# Mutating a minibinder against a Bacteroidota phosphoribosylpyrophosphate synthetase

Our target is phosphoribosylpyrophosphate synthetase from Bacteroidota, possibly just one domain of it: MNNQYNTMVEAVEELKKRGFSQNMSVNEDGKLALTDGKTFPAEEVTLVEYHRFEGETNPSDSSIVYAVETTSGTKGTVVDSYGADGSETTSDFMNKVKQ

We start from this 79-residue minibinder: SDDDPETRKLARKANKIFRIFTRELERLRKKKGKGDDEDKDRIRKIVADFYENYLNQYRKFLRRRLRRRRRRRRRRRHS

Predicted starting complex, target first:
Amino acid sequence: MNNQYNTMVEAVEELKKRGFSQNMSVNEDGKLALTDGKTFPAEEVTLVEYHRFEGETNPSDSSIVYAVETTSGTKGTVVDSYGADGSETTSDFMNKVKQ
Amino acid sequence: SDDDPETRKLARKANKIFRIFTRELERLRKKKGKGDDEDKDRIRKIVADFYENYLNQYRKFLRRRLRRRRRRRRRRRHS
């Protein structure tokens, strides 16, 4: 079992305590984005770890939390859904980043 | 415009994540009762920050599409 956390909320909270405190996302341009609008291309981002969570009542409610760090030292999390109904934008980005 | 497939996918993703967070928060309320209000407030702030990030992406996406439409109209006038 690769996942150390029982829930998505637990993972985000514990990762925050470990220094991954910035809330981030991958935008439609395929770049990592902070809430203040700053962006980073995949080449400037390292994927430190990730955690998957299966939906208990509906498998389509599955989610994933990525812990990332930029070359500038910014650490944060990206929370995303996964499954057949979504855009692959975030997973495509995470396949390009360093591990 | 607002029927764009990528905009709909972004909105569905945000709603799914919000649903998952809300469900986890409700379970925490039932298990911990009144005495853990600080934990509930902390978790609510995490959820709110995440949901707002997806809304900001959606707003930026709509603004970009509106700007592209205006630029196309200007180019057609000058061509």
């Amino acid at each position: 079992m690769n996942n150390q956390y029982n829930t998505m909320v637990e993972a985000v909270e514990e990762l925050k305590k470990r220094g991954f405190s910035q809330n981030m996302s991958v935008n439609e341009d395929g770049k990592l984005a902070l809430t203040d609008g700053k962006t980073f291309p995949a080449e400037e981002v390292t994927l430190v770890e990730y955690h998957r969570f299966e939906g208990e009542t509906n498998p389509s409610d599955s989610s994933i939390v990525y812990a990332v760090e930029t070359t500038s030292g910014t650490k944060g999390t990206v929370v995303d859904s996964y499954g057949a109904d979504g855009s692959e934008t975030t997973s495509d980005f995470m396949n390009k980043v360093k591990q | 415009s607002d029927d764009d497939p990528e905009t709909r996918k972004l909105a569905r993703k945000a709603n799914k994540i919000f649903r998952i967070f809300t469900r986890e928060l409700e379970r925490l309320r039932k298990k911990k009762g009144k005495g853990d209000d600080e934990d509930k407030d902390r978790i609510r702030k995490i959820v709110a920050d995440f949901y707002e990030n997806y809304l900001n992406q959606y707003r930026k996406f709509l603004r970009r599409r509106l700007r592209r439409r205006r630029r196309r109209r200007r180019r057609r006038r000058h061509s």

The site on the target has mixed chemistry. A helix presents Met8 and Val9 beside the charged Glu13 and Lys16. Strands and loops supply a largely polar stretch from Asn23 to Asp29, the hydrophobic Val79, and the acidic Asp61, Asp80 and Asp85.

Nothing here is measured in a lab: the structures and the outcomes alike are computed. We compare each variant with the baseline, meaning the best design so far, and every mutation is in the binder. At the outset, the binder has no reliable placement on the target.

## 1. Positions 24 and 50

We begin with arginine in place of Glu24 and glutamine in place of Phe50, a pair predicted to destabilize the complex. One mutation reverses a charge on the binder's first helix, and the other makes an aromatic position on its second helix polar. Neither design docks reliably, so contacts cannot tell us why.

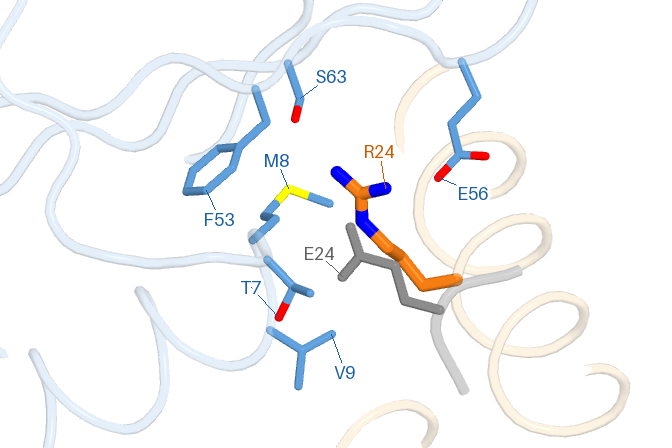
Arginine in place of Glu24 near target Thr7, Met8 and Val9, with the old side chain gray, the new one orange and target residues blue. Only one of the repeated predictions is pictured each time, with dashes for its possible hydrogen bonds; some don't hold up in repeat predictions, and the text doesn't count them.

## 2. Positions 50 and 61

Leucine in place of Phe50, with glutamine in place of Phe61, leaves predicted stability about the same. The second helix gives up two aromatic rings, its placement remains uncertain, and we keep the starting design.

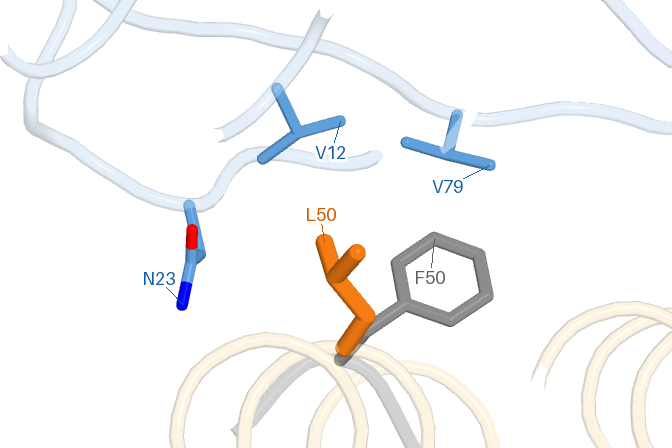
Leucine in place of Phe50, with target Val12, Asn23 and Val79.

## 3. Positions 16 and 50

Now take arginine in place of Lys16 and leucine in place of Phe50. This variant is predicted to destabilize the complex. The mutations preserve positive charge and hydrophobic character respectively, and we have no trustworthy interface to explain the loss.

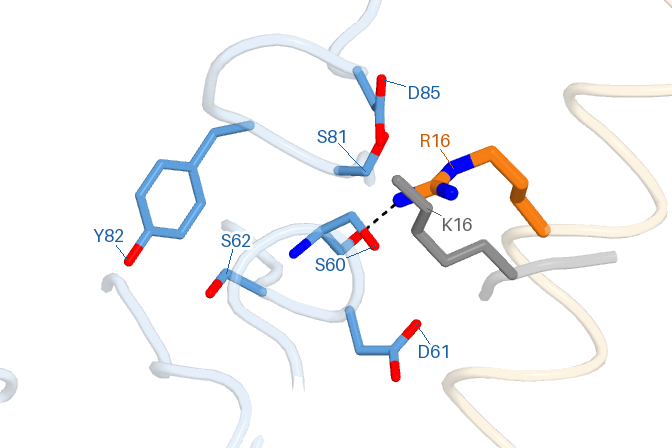
Arginine in place of Lys16, with target Ser60, Asp61, Ser81 and Asp85.

## 4. Positions 24 and 27

With asparagine in place of Glu24 and tyrosine in place of Arg27, the prediction is a destabilized complex. Two charged side chains on the first helix become neutral, but the docking is too uncertain to tie this to any contact.

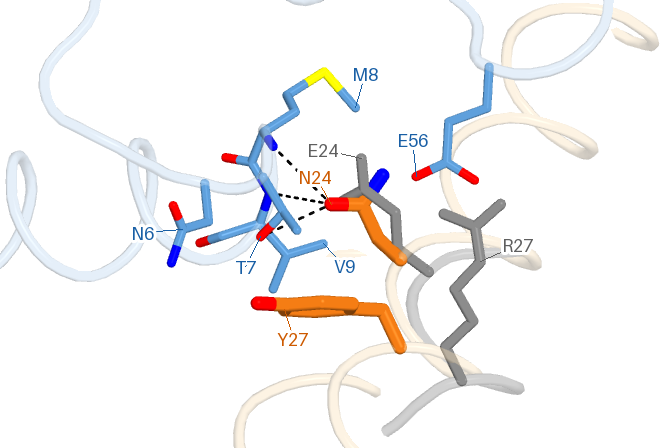
Asparagine in place of Glu24 and tyrosine in place of Arg27, with target Asn6, Thr7, Met8 and Val9.

## 5. Positions 27 and 54

Asparagine in place of Arg27 and aspartate in place of Tyr54 are together predicted to destabilize the complex. Both make the binder less positive, which might suit an acidic site poorly, though without a dependable structure that is a guess. The starting design remains our baseline.

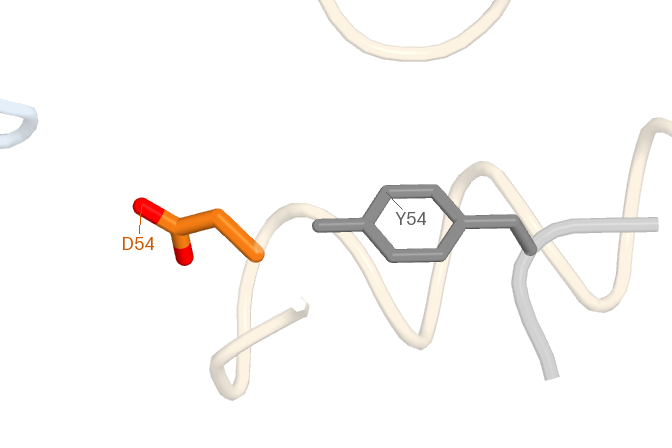
Aspartate in place of Tyr54, with the old binder overlaid on the new pose and no target residue near enough to draw.

## 6. Positions 16 and 56

Here we have arginine in place of Lys16 and isoleucine in place of Asn56, which are predicted to stabilize the complex. The binder now settles into a definite position. Arg16 hydrogen-bonds to target Ser60, including its backbone, and to Ser81. It also rests against target Asp61 and forms a salt bridge with Asp85. On the second helix, Ile56 just grazes target Thr35.

Arginine's broad, positive tip suits such a cluster of hydroxyls and carboxylates. Yet variant 3 also contains Arg16, and Ile56 is untested alone, so we cannot credit either separately. Both enter the baseline.

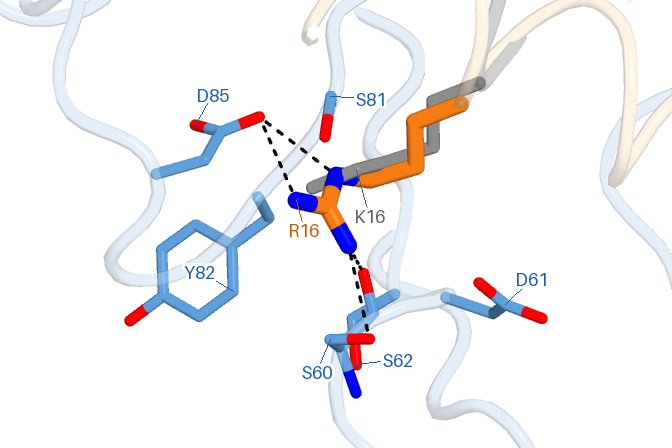
Arginine in place of Lys16, among target Ser60, Asp61, Ser81 and Asp85.

## 7. Position 43

Glutamate in place of Ile43 makes no appreciable difference to predicted stability. Neither side chain keeps a contact with the target from this spot on the second helix. Elsewhere, binder Gln57 gains a hydrogen bond to the backbone of target Val79, with no evident benefit. The baseline stays.

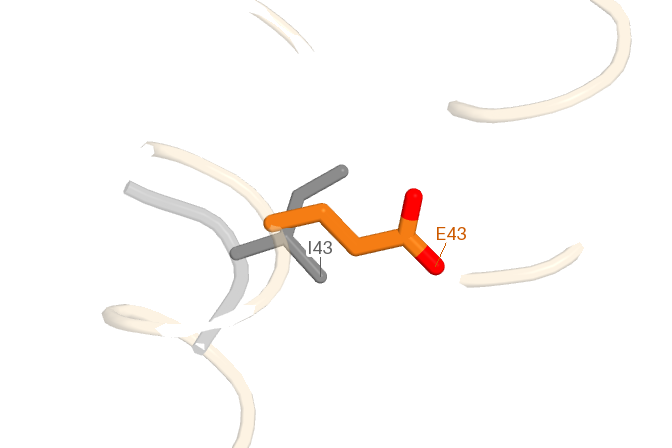
Glutamate in place of Ile43, with no target residue close enough to show.

## 8. Positions 43 and 60

This variant combines glutamate in place of Ile43 with asparagine in place of Lys60, and it is predicted to stabilize the complex greatly. Lys60, on the second helix, has no lasting partner, whereas Asn60 hydrogen-bonds to target Ser25 and the backbone of Val26. Binder Asp49, Glu52 and Ile56 all pick up contacts with target Asn23, although binder Lys13 loses its packing against target Asp80.

Since Glu43 changes little alone and still makes no steady contact, Asn60 is the likely cause. Its short amide seems to meet the target strand at a distance that lets the neighbouring helical turns engage too. We carry both mutations forward.

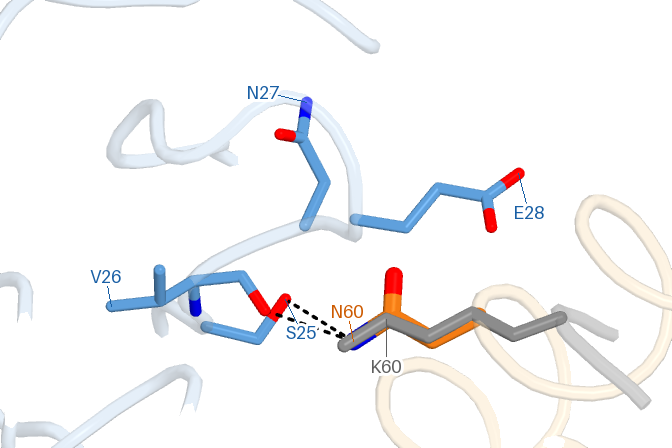
Asparagine in place of Lys60, beside target Ser25, Val26, Asn27 and Glu28.

## 9. Position 57

Putting isoleucine in place of Gln57 is predicted to stabilize the complex. In the baseline, this second-helix glutamine hydrogen-bonds to the backbone of target Val79, while isoleucine only brushes that residue. The contacts therefore do not explain the gain, though a nonpolar side chain may be cheaper to shield from water beside a valine. Ile57 joins the baseline.

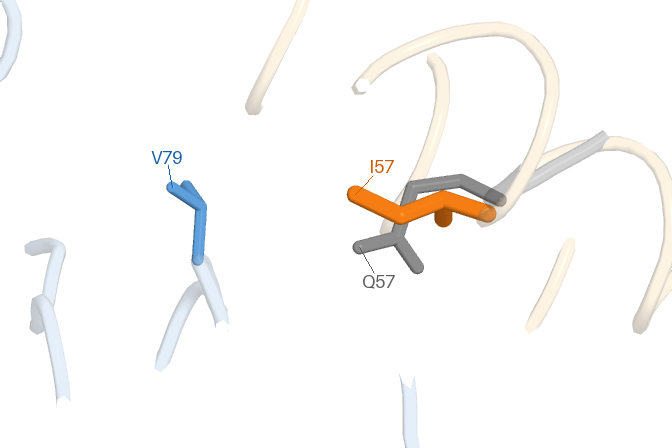
Isoleucine in place of Gln57, next to target Val79.

## 10. Position 60

Arginine in place of Asn60 is predicted to destabilize the complex severely. Locally, little changes: both residues hydrogen-bond to the backbone of target Val26 and lie against Asn27. Farther off, binder Ile17, Ile56 and Arg59 lose contacts with target Val79, Met24 and Leu34 respectively, while binder Asn53 gains one with target Val79. Accommodating the longer side chain may loosen the surrounding interface. We keep asparagine.

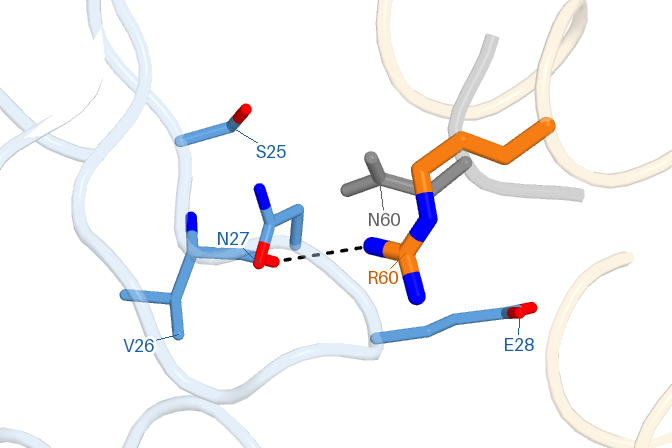
Arginine in place of Asn60, with target Ser25 through Glu28.

## 11. Positions 6 and 9

With lysine in place of Glu6 and arginine in place of Lys9, predicted stability holds level. Near the start of the first helix, Lys6 gains a glancing contact with target Glu28, while Arg9 gives up the contact Lys9 makes with target Ser87. Extra positive charge at this edge brings no apparent reward, and neither mutation is kept.

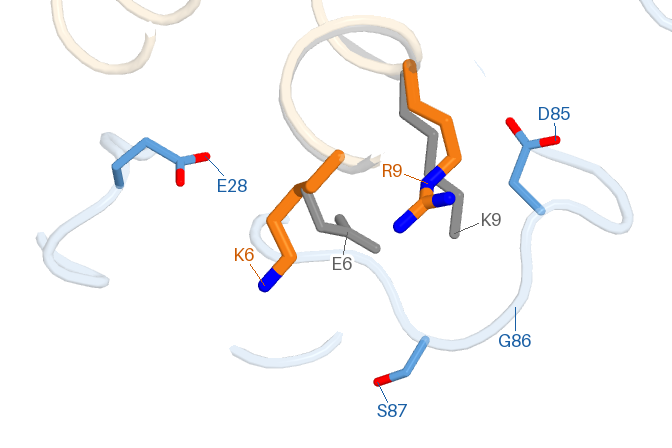
Lysine in place of Glu6 and arginine in place of Lys9, with target Glu28, Asp85 and Ser87.

## 12. Positions 50 and 58

Next come methionine in place of Phe50 and phenylalanine in place of Tyr58. Together they are predicted to stabilize the complex. Neither position touches the target consistently, before or after, but the backbone of binder Ile56 gains a hydrogen bond to target Ser25. The effect may be indirect, through the way the second helix sits. We cannot separate the two mutations, and both go into the baseline.

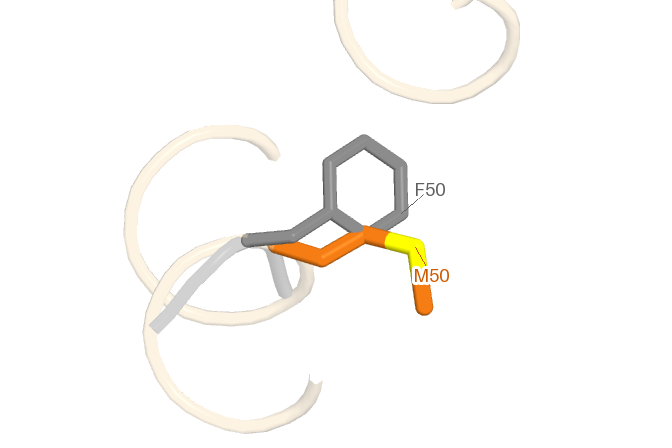
Methionine in place of Phe50, with no target residue within drawing range.

## 13. Positions 46 and 60

Valine in place of Ile46, paired with arginine in place of Asn60, is predicted to destabilize the complex sharply. The binder shifts on the target. Val46, on the second helix, keeps isoleucine's contacts with target Val9 and Glu13 and adds Val12 and Lys16, but Arg60 only skims the target strand and lacks the backbone hydrogen bond.

On the first helix, Ile20 and Arg23 gain contacts, while Ile17 leaves target Val79 and Phe21 leaves target Met8 and Val9. Given variant 10, arginine could account for the loss, so we cannot judge valine. Both are dropped.

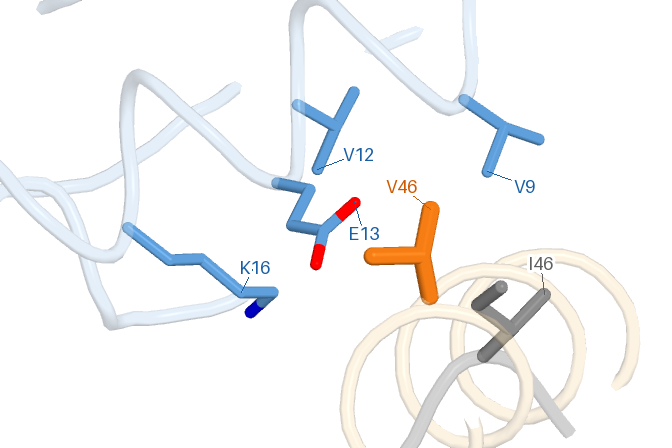
Valine in place of Ile46, with target Val9, Val12, Glu13 and Lys16.

## 14. Positions 59 and 60

For lysine in place of Arg59 and alanine in place of Asn60, the prediction is a strongly destabilized complex. Arg59 hydrogen-bonds to the backbone at target Leu34 and Thr35, and lysine retains only the Thr35 link. Alanine has no polar side chain to offer target Val26 and falls out of contact. The salt bridge from binder Lys13 to target Asp80 also disappears. Either mutation could weaken the second helix's modelled hold on the target backbone, and we take neither.

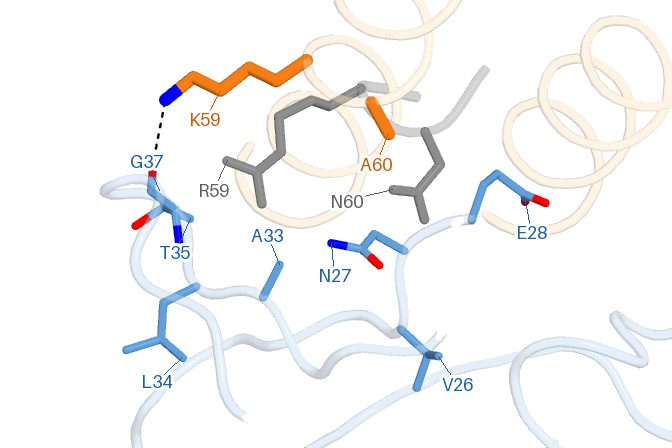
Lysine in place of Arg59 and alanine in place of Asn60, with target Val26, Asn27, Leu34 and Thr35.

## 15. Positions 52 and 53

Consider glutamine in place of Glu52 and arginine in place of Asn53. These are predicted to destabilize the complex greatly. Both second-helix positions still hydrogen-bond to target Asn23, and Arg53 also reaches target Thr77 and Val79. But the binder moves, taking Ile17 away from target Asp80 and Ser81, and Ile46 away from target Glu13. The new contacts seem to come at the expense of the overall fit, and the baseline stands.

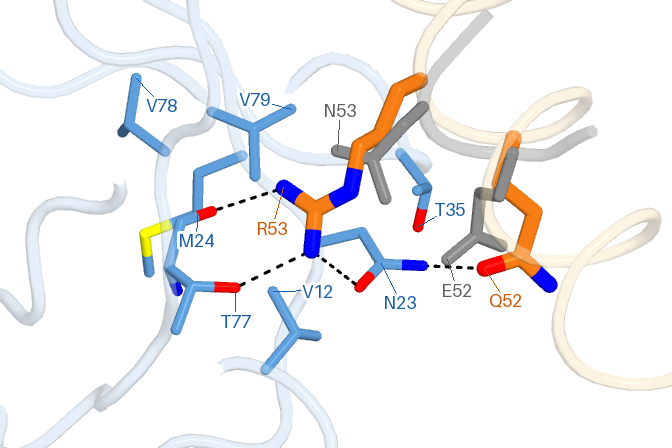
Glutamine in place of Glu52 and arginine in place of Asn53, with target Asn23, Thr35, Thr77 and Val79.

## 16. Positions 9 and 21

Alanine in place of Lys9 and leucine in place of Phe21 are predicted to destabilize the complex. Lys9 has only faint contacts with target Asp85 and Gly86 to lose. Phe21, also on the first helix, lies against target Met8 and Val9, whereas leucine hardly reaches Met8, and the binder shifts. Poorer coverage of that hydrophobic patch is a plausible cause, though this pair does not isolate it. Neither mutation is retained.

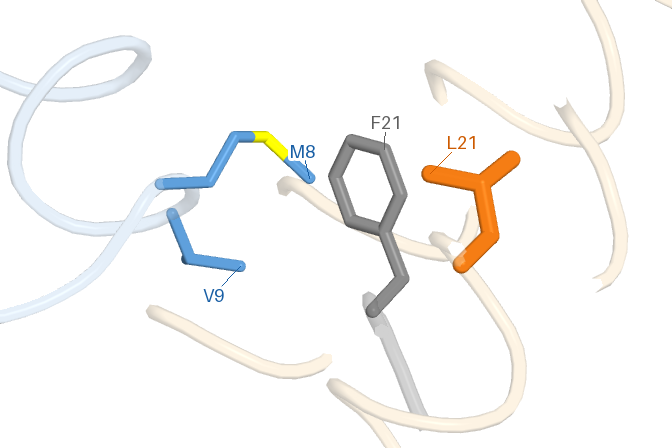
Leucine in place of Phe21, beside target Met8 and Val9.

## 17. Position 60

We return to arginine in place of Asn60, now alone on the current baseline, and it is again predicted to destabilize the complex severely. The contacts with target Val26 and Asn27 survive. However, binder Leu10 parts from target Glu28, binder Ile17 parts from target Ser81, and binder Ile56 loses its backbone hydrogen bond to target Ser25. Keeping the local bond is apparently not enough when the side chain is much longer. Asn60 stays.

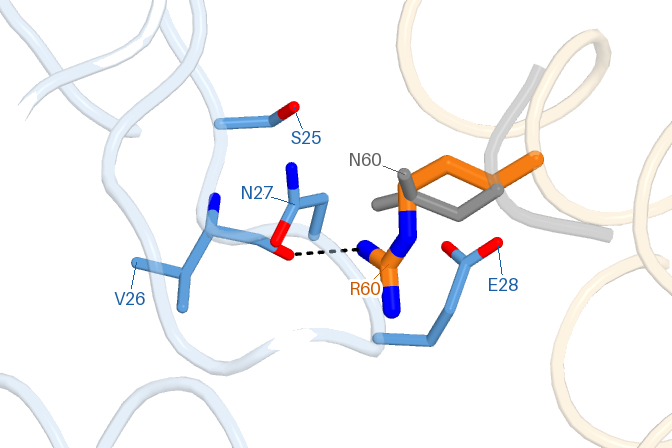
Arginine in place of Asn60, alongside target Ser25, Val26, Asn27 and Glu28.

## 18. Position 53

Tyrosine in place of Asn53 brings a large predicted destabilization. The ring lies against target Asn23, Ser25 and Val79, and the tyrosine hydrogen-bonds to the backbone of target Thr77, but the hydrogen bond to Asn23 is gone. The binder shifts, and target Asp80 trades its salt bridge with binder Lys13 for one with binder Arg16. Read alongside variant 15, this suggests that a bulky residue here displaces the binder. We keep Asn53.

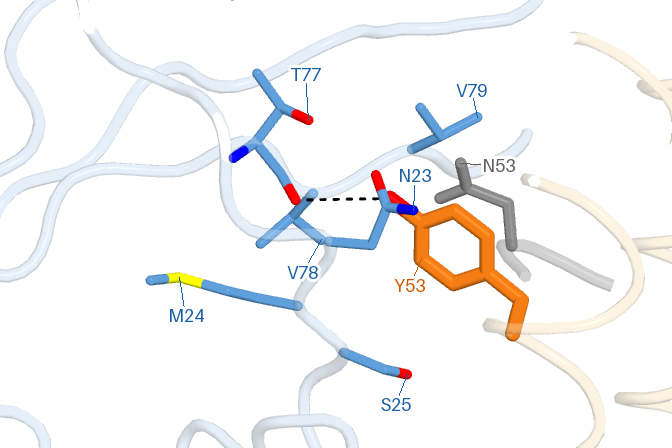
Tyrosine in place of Asn53, with target Asn23, Ser25, Thr77 and Val79.

## 19. Positions 9 and 52

Arginine in place of Lys9 and threonine in place of Glu52 leave the complex about as stable as before, by prediction. Arg9 leans on target Asp85, and binder Lys13 gains contact with target Ser81. Thr52 still touches target Asn23, but loses the hydrogen bond to it and the contact with target Thr35. These positions may be tolerant, or the gains and losses may cancel. The baseline is unchanged.

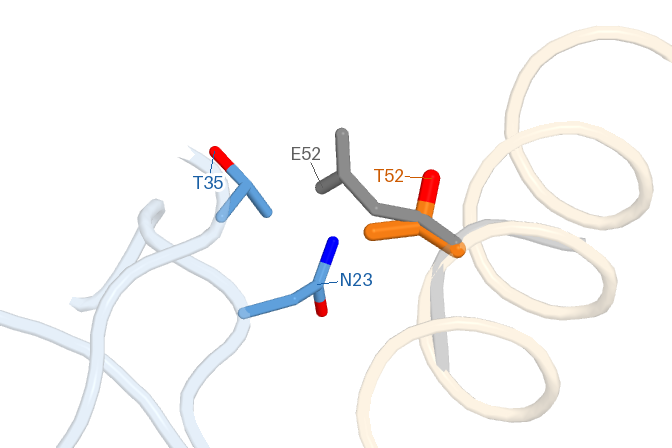
Threonine in place of Glu52, with target Asn23 and Thr35.

## What this target wants from a binder

The best design overall is variant 12, which carries Arg16, Glu43, Met50, Ile56, Ile57, Phe58 and Asn60. It has a well-defined modelled interface and is predicted to form a far more stable complex than the starting design.

Here is its sequence: SDDDPETRKLARKANRIFRIFTRELERLRKKKGKGDDEDKDRERKIVADMYENYLIIFRNFLRRRLRRRRRRRRRRRHS

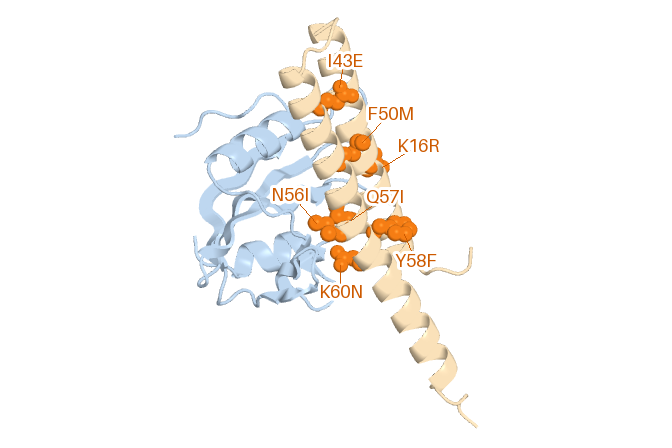
The whole final complex, with the target pale blue, the binder pale orange and the side chains that differ from the start as orange spheres.

The predictions favor, most clearly, short amides on the binder's second helix: Asn60 bonding to the backbone of target Val26, and Asn53 bonding to target Asn23. Between them, Ile56 lies across target Asn23 to Ser25 and Thr35. Binder Asp49 and Glu52 also hydrogen-bond to target Asn23, and binder Arg59 reaches the backbone of target Leu34 and Thr35. Nonpolar residues at binder positions 50, 57 and 58 are favored too, despite little direct contact.

The target's hydrophobic spots are covered by sizeable nonpolar side chains, with binder Ile20, Phe21 and Ile46 over target Met8 and Val9, and binder Ile17 over target Val79. Around them, positive residues meet the target's acids. Binder Lys13 pairs with target Asp80, and binder Arg16, Arg19 and Arg23 with target Asp61. On the second helix, Arg42 pairs with target Glu13, Arg64 with target Glu28, and Arg63 and Arg67 with target Asp29. Most of these pairings are seen in the model without being tested by mutation.

The predictions argue against long side chains at binder position 60 and bulky ones at 53, even when they keep or add contacts. With less certainty, because the mutations come in pairs, they also argue against trimming Phe21, Arg59 or Asn60. What they favor is compact polar contacts along the target's Asn23 to Asn27 stretch, sized so that both helices stay seated.